# Interface mutations in a minibinder against Coxiella burnetii ribonuclease 3

Target, the RNase III domain of ribonuclease 3: LNKLMERLGHQFNNLELLKIALTHRSSGADNNERLEFLGDSVLGFIIASELYQRRPQAREGDLSRMRASMVNGDELAQMSTKLGINEYLQLGVGEQKSGGKRRRSILADALEAIVGAIYIDAG

Starting minibinder, 65 residues: SLEEEKKMLREILRRAIRRGGNSVYVLAYKIFFYAILKQAGPDQDDIDELFEDLDIEELIEEARQ

Predicted complex (target, then binder):
Amino acid sequence: LNKLMERLGHQFNNLELLKIALTHRSSGADNNERLEFLGDSVLGFIIASELYQRRPQAREGDLSRMRASMVNGDELAQMSTKLGINEYLQLGVGEQKSGGKRRRSILADALEAIVGAIYIDAG
Amino acid sequence: SLEEEKKMLREILRRAIRRGGNSVYVLAYKIFFYAILKQAGPDQDDIDELFEDLDIEELIEEARQ
């Protein structure tokens, strides 16, 4: 986990937050869904704030489209792969062989959950 | 150019760290800039090299000075 924390840019004070963020709902009740909910909002806020500052002439519709293009499932899945998140996922037995679109969705959700976990832990 | 994008990303991370903000901004800005760089057209290997060259702990120490 130390290499993952280096790539994330955050050393967790409560390591259980990171472990929960890495736990897919197929693996158990203490899973990443609540952290994903929080992380989606945190990431969206930061990206929206940056877009507002960098694109002062853009209309709201353009800002919304740009934000969506930057944090869509495919983009998040690619970043999650680069950070090495796939090798740390906790998946239930039936999910461990998932691939393609389904695995990319799981990776994207985990990255959002990690955003939520860092937000809480860095507090 | 890739060097110019690298410099810009370092400056943005440095500003975020100097604000004393939550380190979630480090990850959020990596996500943001990766998406921007992919749209700008650099080769994927160049983008990967950019992100591996960033030393987050060094940037944190510089920002605290």
């Amino acid at each position: 986990l130390n290499k993952l924390m280096e790539r994330l840019g955050h050393q967790f004070n409560n390591l259980e937050l990171l472990k929960i963020a890495l736990t897919h709902r197929s693996s158990g009740a203490d899973n990443n869904e609540r952290l994903e909910f929080l992380g989606d909002s945190v990431l969206g806020f930061i990206i929206a704030s940056e877009l507002y500052q960098r694109r002062p002439q853009a209309r709201e519709g353009d800002l919304s489209r740009m934000r969506a293009s930057m944090v869509n499932g495919d983009e998040l899945a690619q970043m999650s792969t680069k950070l090495g998140i796939n090798e740390y996922l906790q998946l239930g037995v039936g999910e461990q062989k998932s691939g393609g679109k389904r695995r990319r969705s799981i990776l994207a959700d985990a990255l959002e959950a990690i955003v939520g976990a860092i937000y809480i832990d860095a507090g | 150019s890739l060097e110019e994008e690298k410099k810009m990303l370092r400056e943005i991370l440095r500003r975020a760290i100097r604000r004393g903000g939550n380190s979630v901004y480090v990850l959020a800005y990596k996500i943001f800039f990766y998406a921007i760089l992919k749209q700008a057209g650099p080769d994927q290997d160049d983008i990967d090299e950019l992100f591996e060259d960033l030393d987050i702990e060094e940037l944190i120490e510089e920002a605290r000075q």

The site is largely helical. Target residues Val42, Leu43, Ile46, Ile47, Met70, Leu111, Val115 and Ile118 form a nonpolar surface, accompanied by polar residues such as His10, Glu50, Gln78 and Lys82. The binder lays its second helix across this surface. All structures and outcomes here are computed rather than measured, so every effect on binding is a prediction. Each step mutates the working design, the best so far, and is compared with it.

## Helix 2 and the preceding loop

Step 1 combines p.Asn22Tyr and p.Ile56Glu, and is computed to be unfavorable. Binder Asn22, in the loop before helix 2, hydrogen-bonds to the backbone of target Tyr119 and rests against Ala122, while binder Ile56 in helix 4 grazes target Gly9. The variant has no reliable placement. Tyrosine may be too long to reproduce the backbone bond, but its effect cannot be separated from that of the new charge.

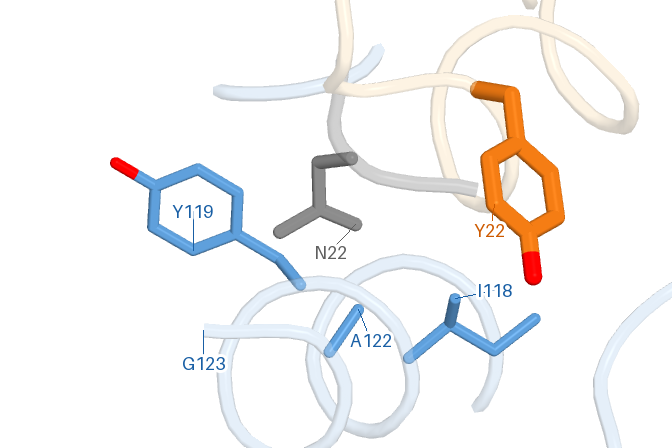
The p.Asn22Tyr variant is overlaid on the earlier pose, with the old side chain gray, the new one orange, and target Ile118, Tyr119, Ala122 and Gly123 blue. Each close-up shows one of several predicted models, with close polar atoms joined by dashes; the text follows the consensus of the predictions, so the two can differ.

In step 2, p.Phe33Gln underperforms in silico. Binder Phe33 in helix 2 only brushes target Arg54, yet its replacement leaves the binding mode uncertain. So marginal a contact does not explain the result; the ring might instead support the binder's own fold.

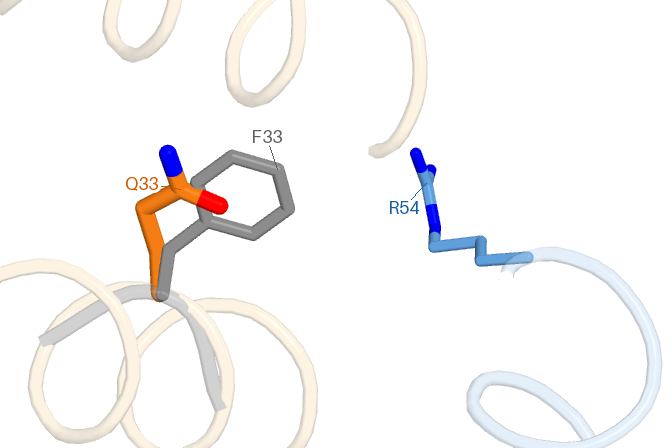
The p.Phe33Gln mutation is shown beside target Arg54.

Step 3, p.Phe32Asp, is predicted to be damaging. The original helix 2 ring lies against target Ile47, Glu50, Leu51, Arg54 and Met70, and the aspartate variant cannot be placed with confidence. A short carboxylate probably forfeits nonpolar packing while bringing negative charge toward Glu50.

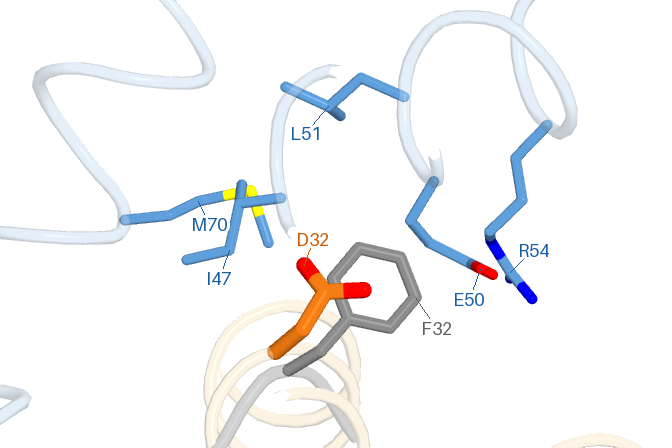
Target Ile47, Glu50, Leu51, Arg54 and Met70 surround p.Phe32Asp.

With p.Ala35Tyr in step 4, predicted affinity is lower. Binder Ala35, a helical turn beyond Phe32, sets its methyl group against target Met70. No convincing complex emerges with tyrosine, which suggests too little room for an aromatic ring.

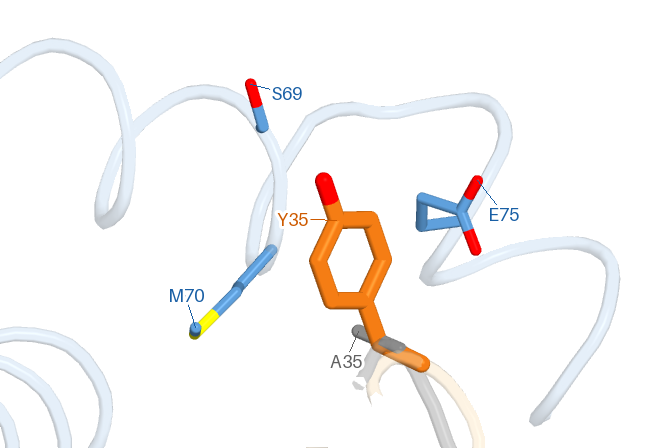
The p.Ala35Tyr mutation appears with target Ser69, Met70 and Glu75.

Step 5 pairs p.Tyr29Lys with p.Ala35Val and is predicted to diminish binding. Binder Tyr29 in helix 2 both leans on and hydrogen-bonds to target Glu50. Lysine could in principle pair with that glutamate, but the variant has no dependable pose. Loss of the ring, crowding of target Met70 by valine, or both may be responsible. The starting sequence remains the working design.

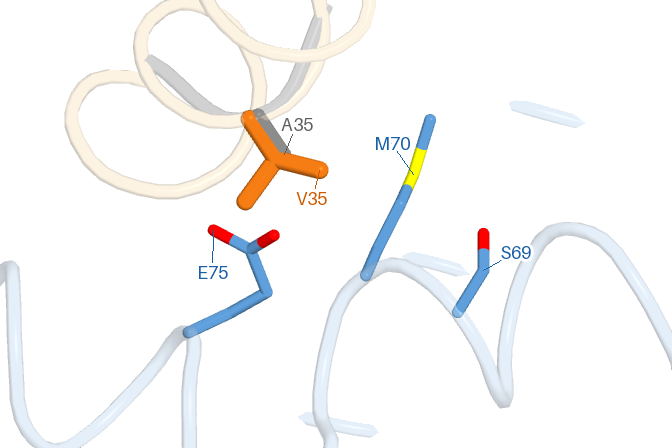
Target Ser69, Met70 and Glu75 are drawn around p.Ala35Val.

## Around the target's N-terminal segment

Step 6, p.Lys30Gln, is predicted to boost binding and is carried forward. At this helix 2 position, glutamine preserves lysine's hydrogen bond to the backbone of target Arg7 and adds packing against target Met79. Elsewhere, binder Tyr34 gains contact with target Gln78, and binder Glu57 with target Glu6. A neutral amide plausibly suits the spot because it donates a hydrogen bond without placing a charge beside methionine.

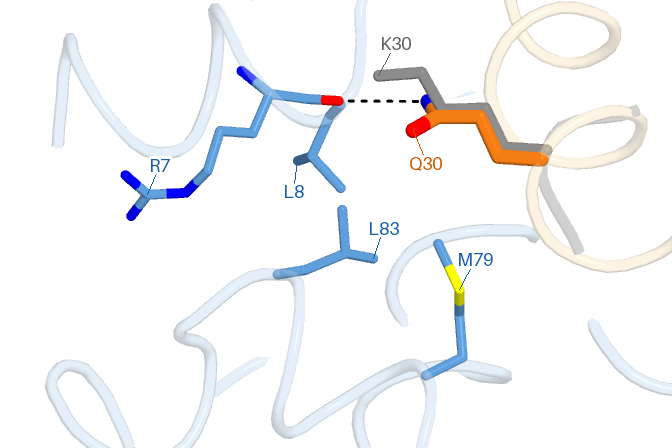
The p.Lys30Gln mutation is shown among target Arg7, Leu8, Met79 and Leu83.

In step 7, p.Val26Ile is computed to be favorable and joins the working design. Binder Val26 in helix 2 scarcely reaches target Leu8 and Gly9, whereas isoleucine settles against Gly9. The extra carbon probably closes a gap over this loop, where glycine leaves the backbone accessible.

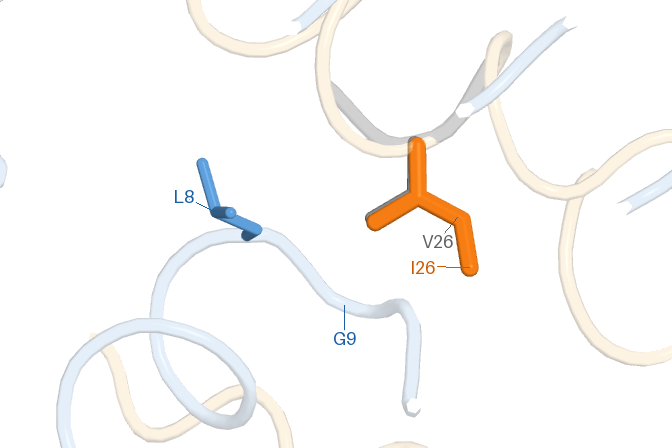
Target Leu8 and Gly9 lie beside p.Val26Ile.

Step 8 introduces p.Ser23Pro and p.Tyr29Asp, leaving predicted affinity about the same. At the start of helix 2, proline gives up serine's hydrogen bond to target His10 but still packs there and also reaches Ala122. Binder Asp29 replaces tyrosine's interactions with target Glu50 with a nearby like charge. Binder Ile60 gains contact with target Gly9, while binder Asn22 and Val24 lose target Ala122 and Val42, respectively. Gains and losses may cancel, and the pair is not adopted.

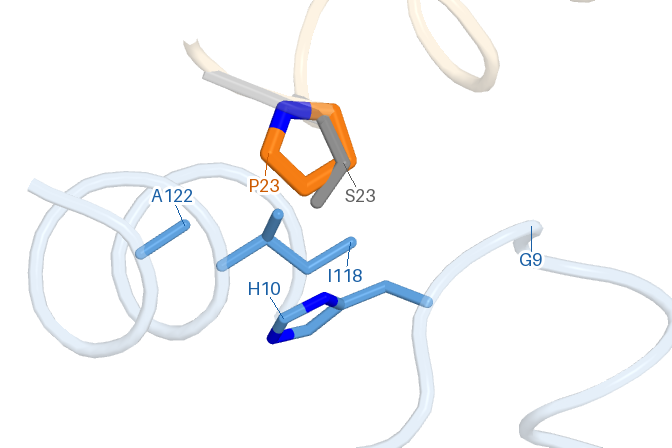
The p.Ser23Pro mutation appears with target Gly9, His10, Ile118 and Ala122.

## The surface around target Met70

Step 9, p.Tyr25Leu with p.Ala35Thr, is predicted to be severely damaging. In the working design, binder Tyr25 in helix 2 covers target Ile46 and binder Ala35 meets target Met70; the variant finds no credible orientation. Threonine, like valine, branches near the backbone and favors helices less than alanine does. Crowding would fit all three replacements of Ala35, although losing the Tyr25 ring may also contribute.

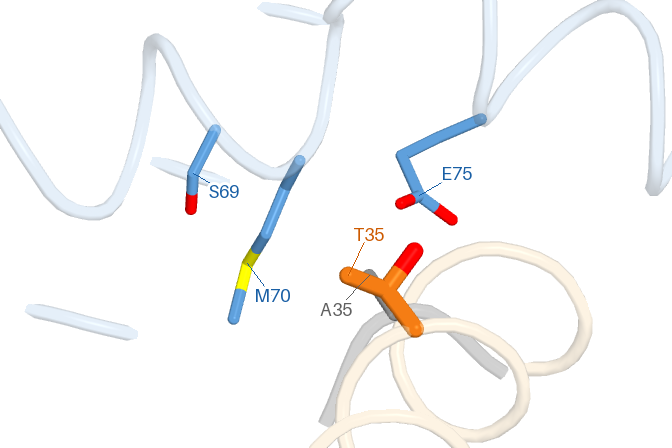
Target Ser69, Met70 and Glu75 frame p.Ala35Thr.

The combination of p.Phe32Leu and p.Asp48Leu in step 10 underperforms in silico. Binder Leu32 retains target Ile47, Glu50 and Met70 but no longer reaches Leu51 or Arg54. In helix 3, Leu48 exchanges a salt bridge with target Lys82 for packing and a backbone hydrogen bond. Either the reduced reach or the lost charge pair could account for the decline, which occurs despite a salt bridge gained between binder Lys38 and target Glu75.

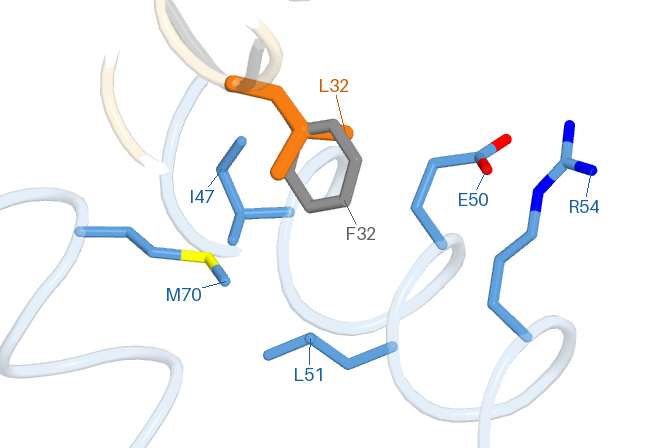
The p.Phe32Leu mutation is shown with target Ile47, Glu50, Leu51, Arg54 and Met70.

Step 11, p.Ile36Thr, is predicted to be tolerated, with no clear change. Binder Ile36 in helix 2 rests on target Met70, which threonine only skims, while binder Ile60 gains contact with target Gly9. Close packing at position 36 thus appears dispensable. The working design still carries only p.Val26Ile and p.Lys30Gln.

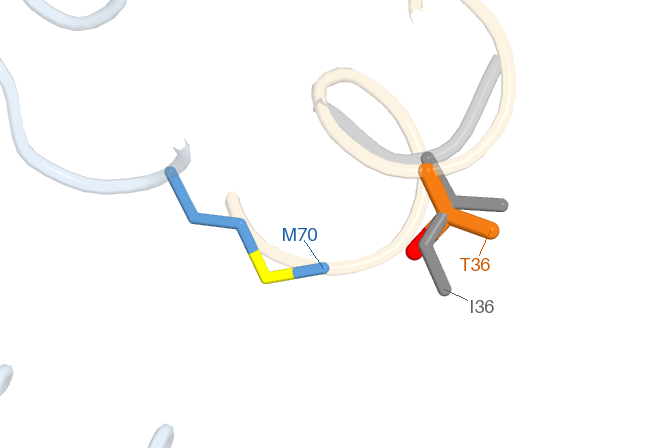
Target Met70 is drawn next to p.Ile36Thr.

## Helix 1 and the binding face of helix 2

Step 12 combines p.Lys7Glu with p.Ser23Pro and is predicted to be advantageous, so both are kept. Binder position 7 in helix 1 has no persistent target contact with either side chain. Pro23 again trades the hydrogen bond to target His10 for added packing on Ala122, which binder Asn22 relinquishes, and binder Ile60 meets target Gly9. Proline often suits a helix's first turn, and glutamate may alter electrostatics within the binder, but neither mutation is tested alone.

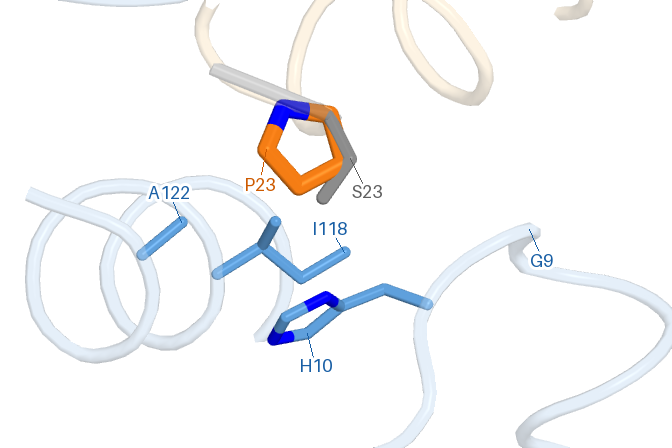
Target Gly9, His10, Ile118 and Ala122 surround p.Ser23Pro.

Predicted affinity is lower after p.Val24Ala in step 13. Binder Val24 in helix 2 nestles among target Val42, Val115, Ile118 and Tyr119. Alanine keeps only Ile118 and Tyr119, probably leaving this hydrophobic pocket underfilled, and valine stays.

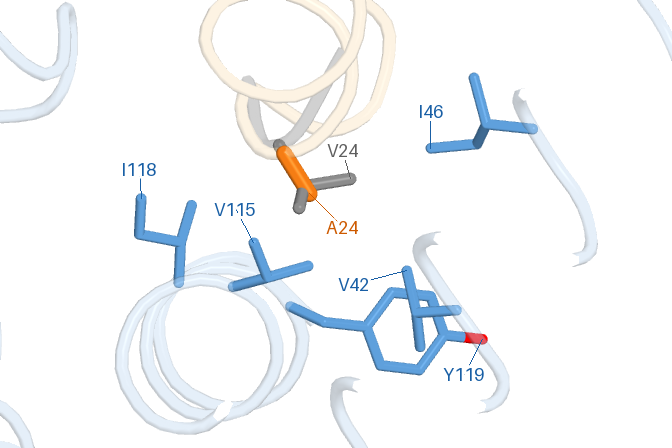
The p.Val24Ala mutation is shown among target Val42, Ile46, Val115, Ile118 and Tyr119.

Step 14, p.Ile12Leu with p.Tyr34Phe, is computed to be roughly neutral and is not retained. Either residue at binder position 12, in helix 1, merely grazes target Arg54. In helix 2, Phe34 maintains packing against target Gln78, Met79 and Lys82 but lacks the hydrogen bond to Gln78, and binder Phe32 loses target Leu51. The ring at position 34 seems to matter more than its hydroxyl, although the accompanying mutation could mask a cost.

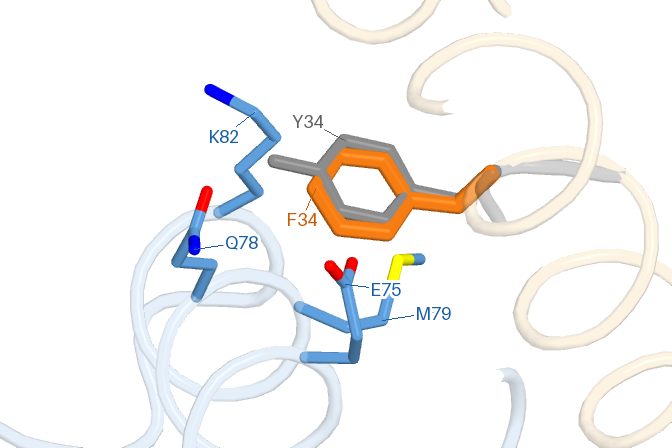
Target Glu75, Gln78, Met79 and Lys82 are drawn around p.Tyr34Phe.

In step 15, p.Ala28Tyr and p.Ile31Trp together are predicted to diminish binding sharply. In the middle of helix 2, binder Ala28 contacts target Ile46, and binder Ile31 contacts target Leu43 and Leu111. The variant yields no trustworthy complex and is set aside. Two large rings probably overfill a close-fitting surface, though either might do so alone.

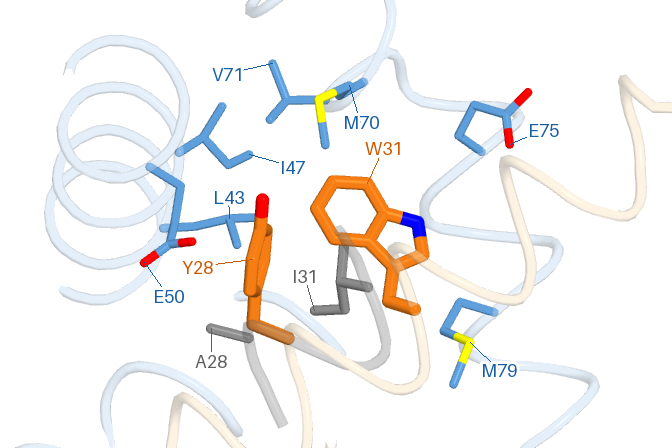
The p.Ile31Trp and p.Ala28Tyr mutations appear with target Leu43, Ile47, Glu50, Met70, Val71, Glu75 and Met79.

Step 16, p.Ser1Gly with p.Ile12Leu, outperforms the working design in silico, and both mutations are adopted. The binder's first residue makes no lasting target contact before or after, and Leu12 touches target Arg54 as lightly as isoleucine does. The contacts do not explain this gain.

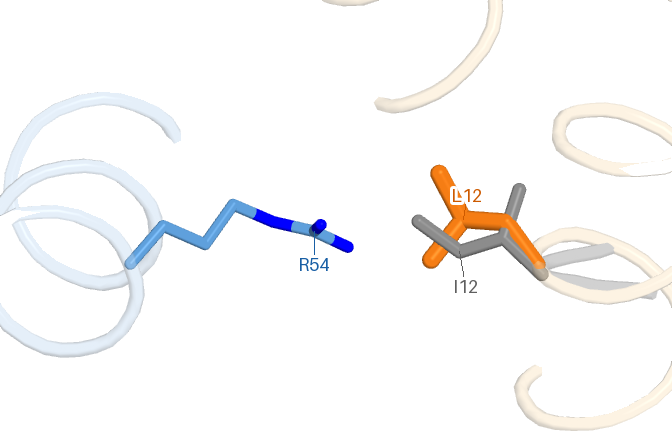
The p.Ile12Leu mutation is shown beside target Arg54.

## The assembled interface

The best design overall: GLEEEKEMLRELLRRAIRRGGNPVYILAYQIFFYAILKQAGPDQDDIDELFEDLDIEELIEEARQ

It carries p.Ser1Gly, p.Lys7Glu, p.Ile12Leu, p.Ser23Pro, p.Val26Ile and p.Lys30Gln. It far outperforms the starting design in silico, and its interface is modeled with confidence.

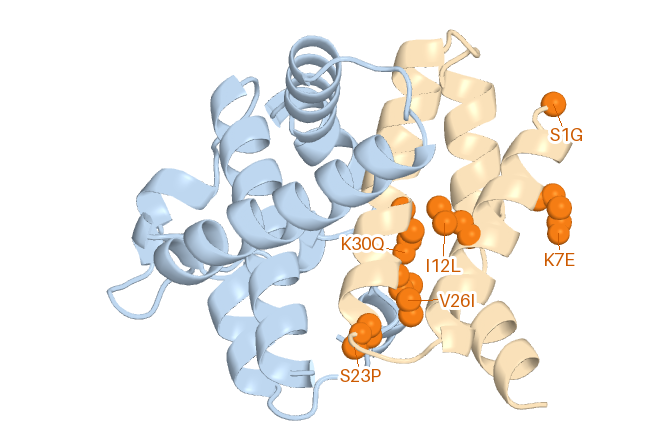
The final complex has the target in pale blue and the binder in pale orange, with side chains that differ from the start as orange spheres.

The predictions favor a binder whose second helix presents a closely sized hydrophobic face: valine at 24, isoleucine at 26, phenylalanine at 32 and alanine at 35. Binder Tyr25, Ala28, Ile31 and an aromatic ring at 34 extend that face, though they are varied only in pairs, and Leu27 contributes contacts but is untested. Proline is accommodated at 23, and position 36 tolerates threonine.

Among polar contacts, the predictions favor glutamine over lysine at 30, facing the backbone of target Arg7. The best design also keeps binder Asn22, Tyr29 and Asp48 paired with the target's Tyr119 backbone, Glu50 and Lys82, respectively. The modeled outcomes argue against enlarging Ala35, placing bulky rings at both 28 and 31, shrinking Val24, or making Phe32 or Phe33 polar.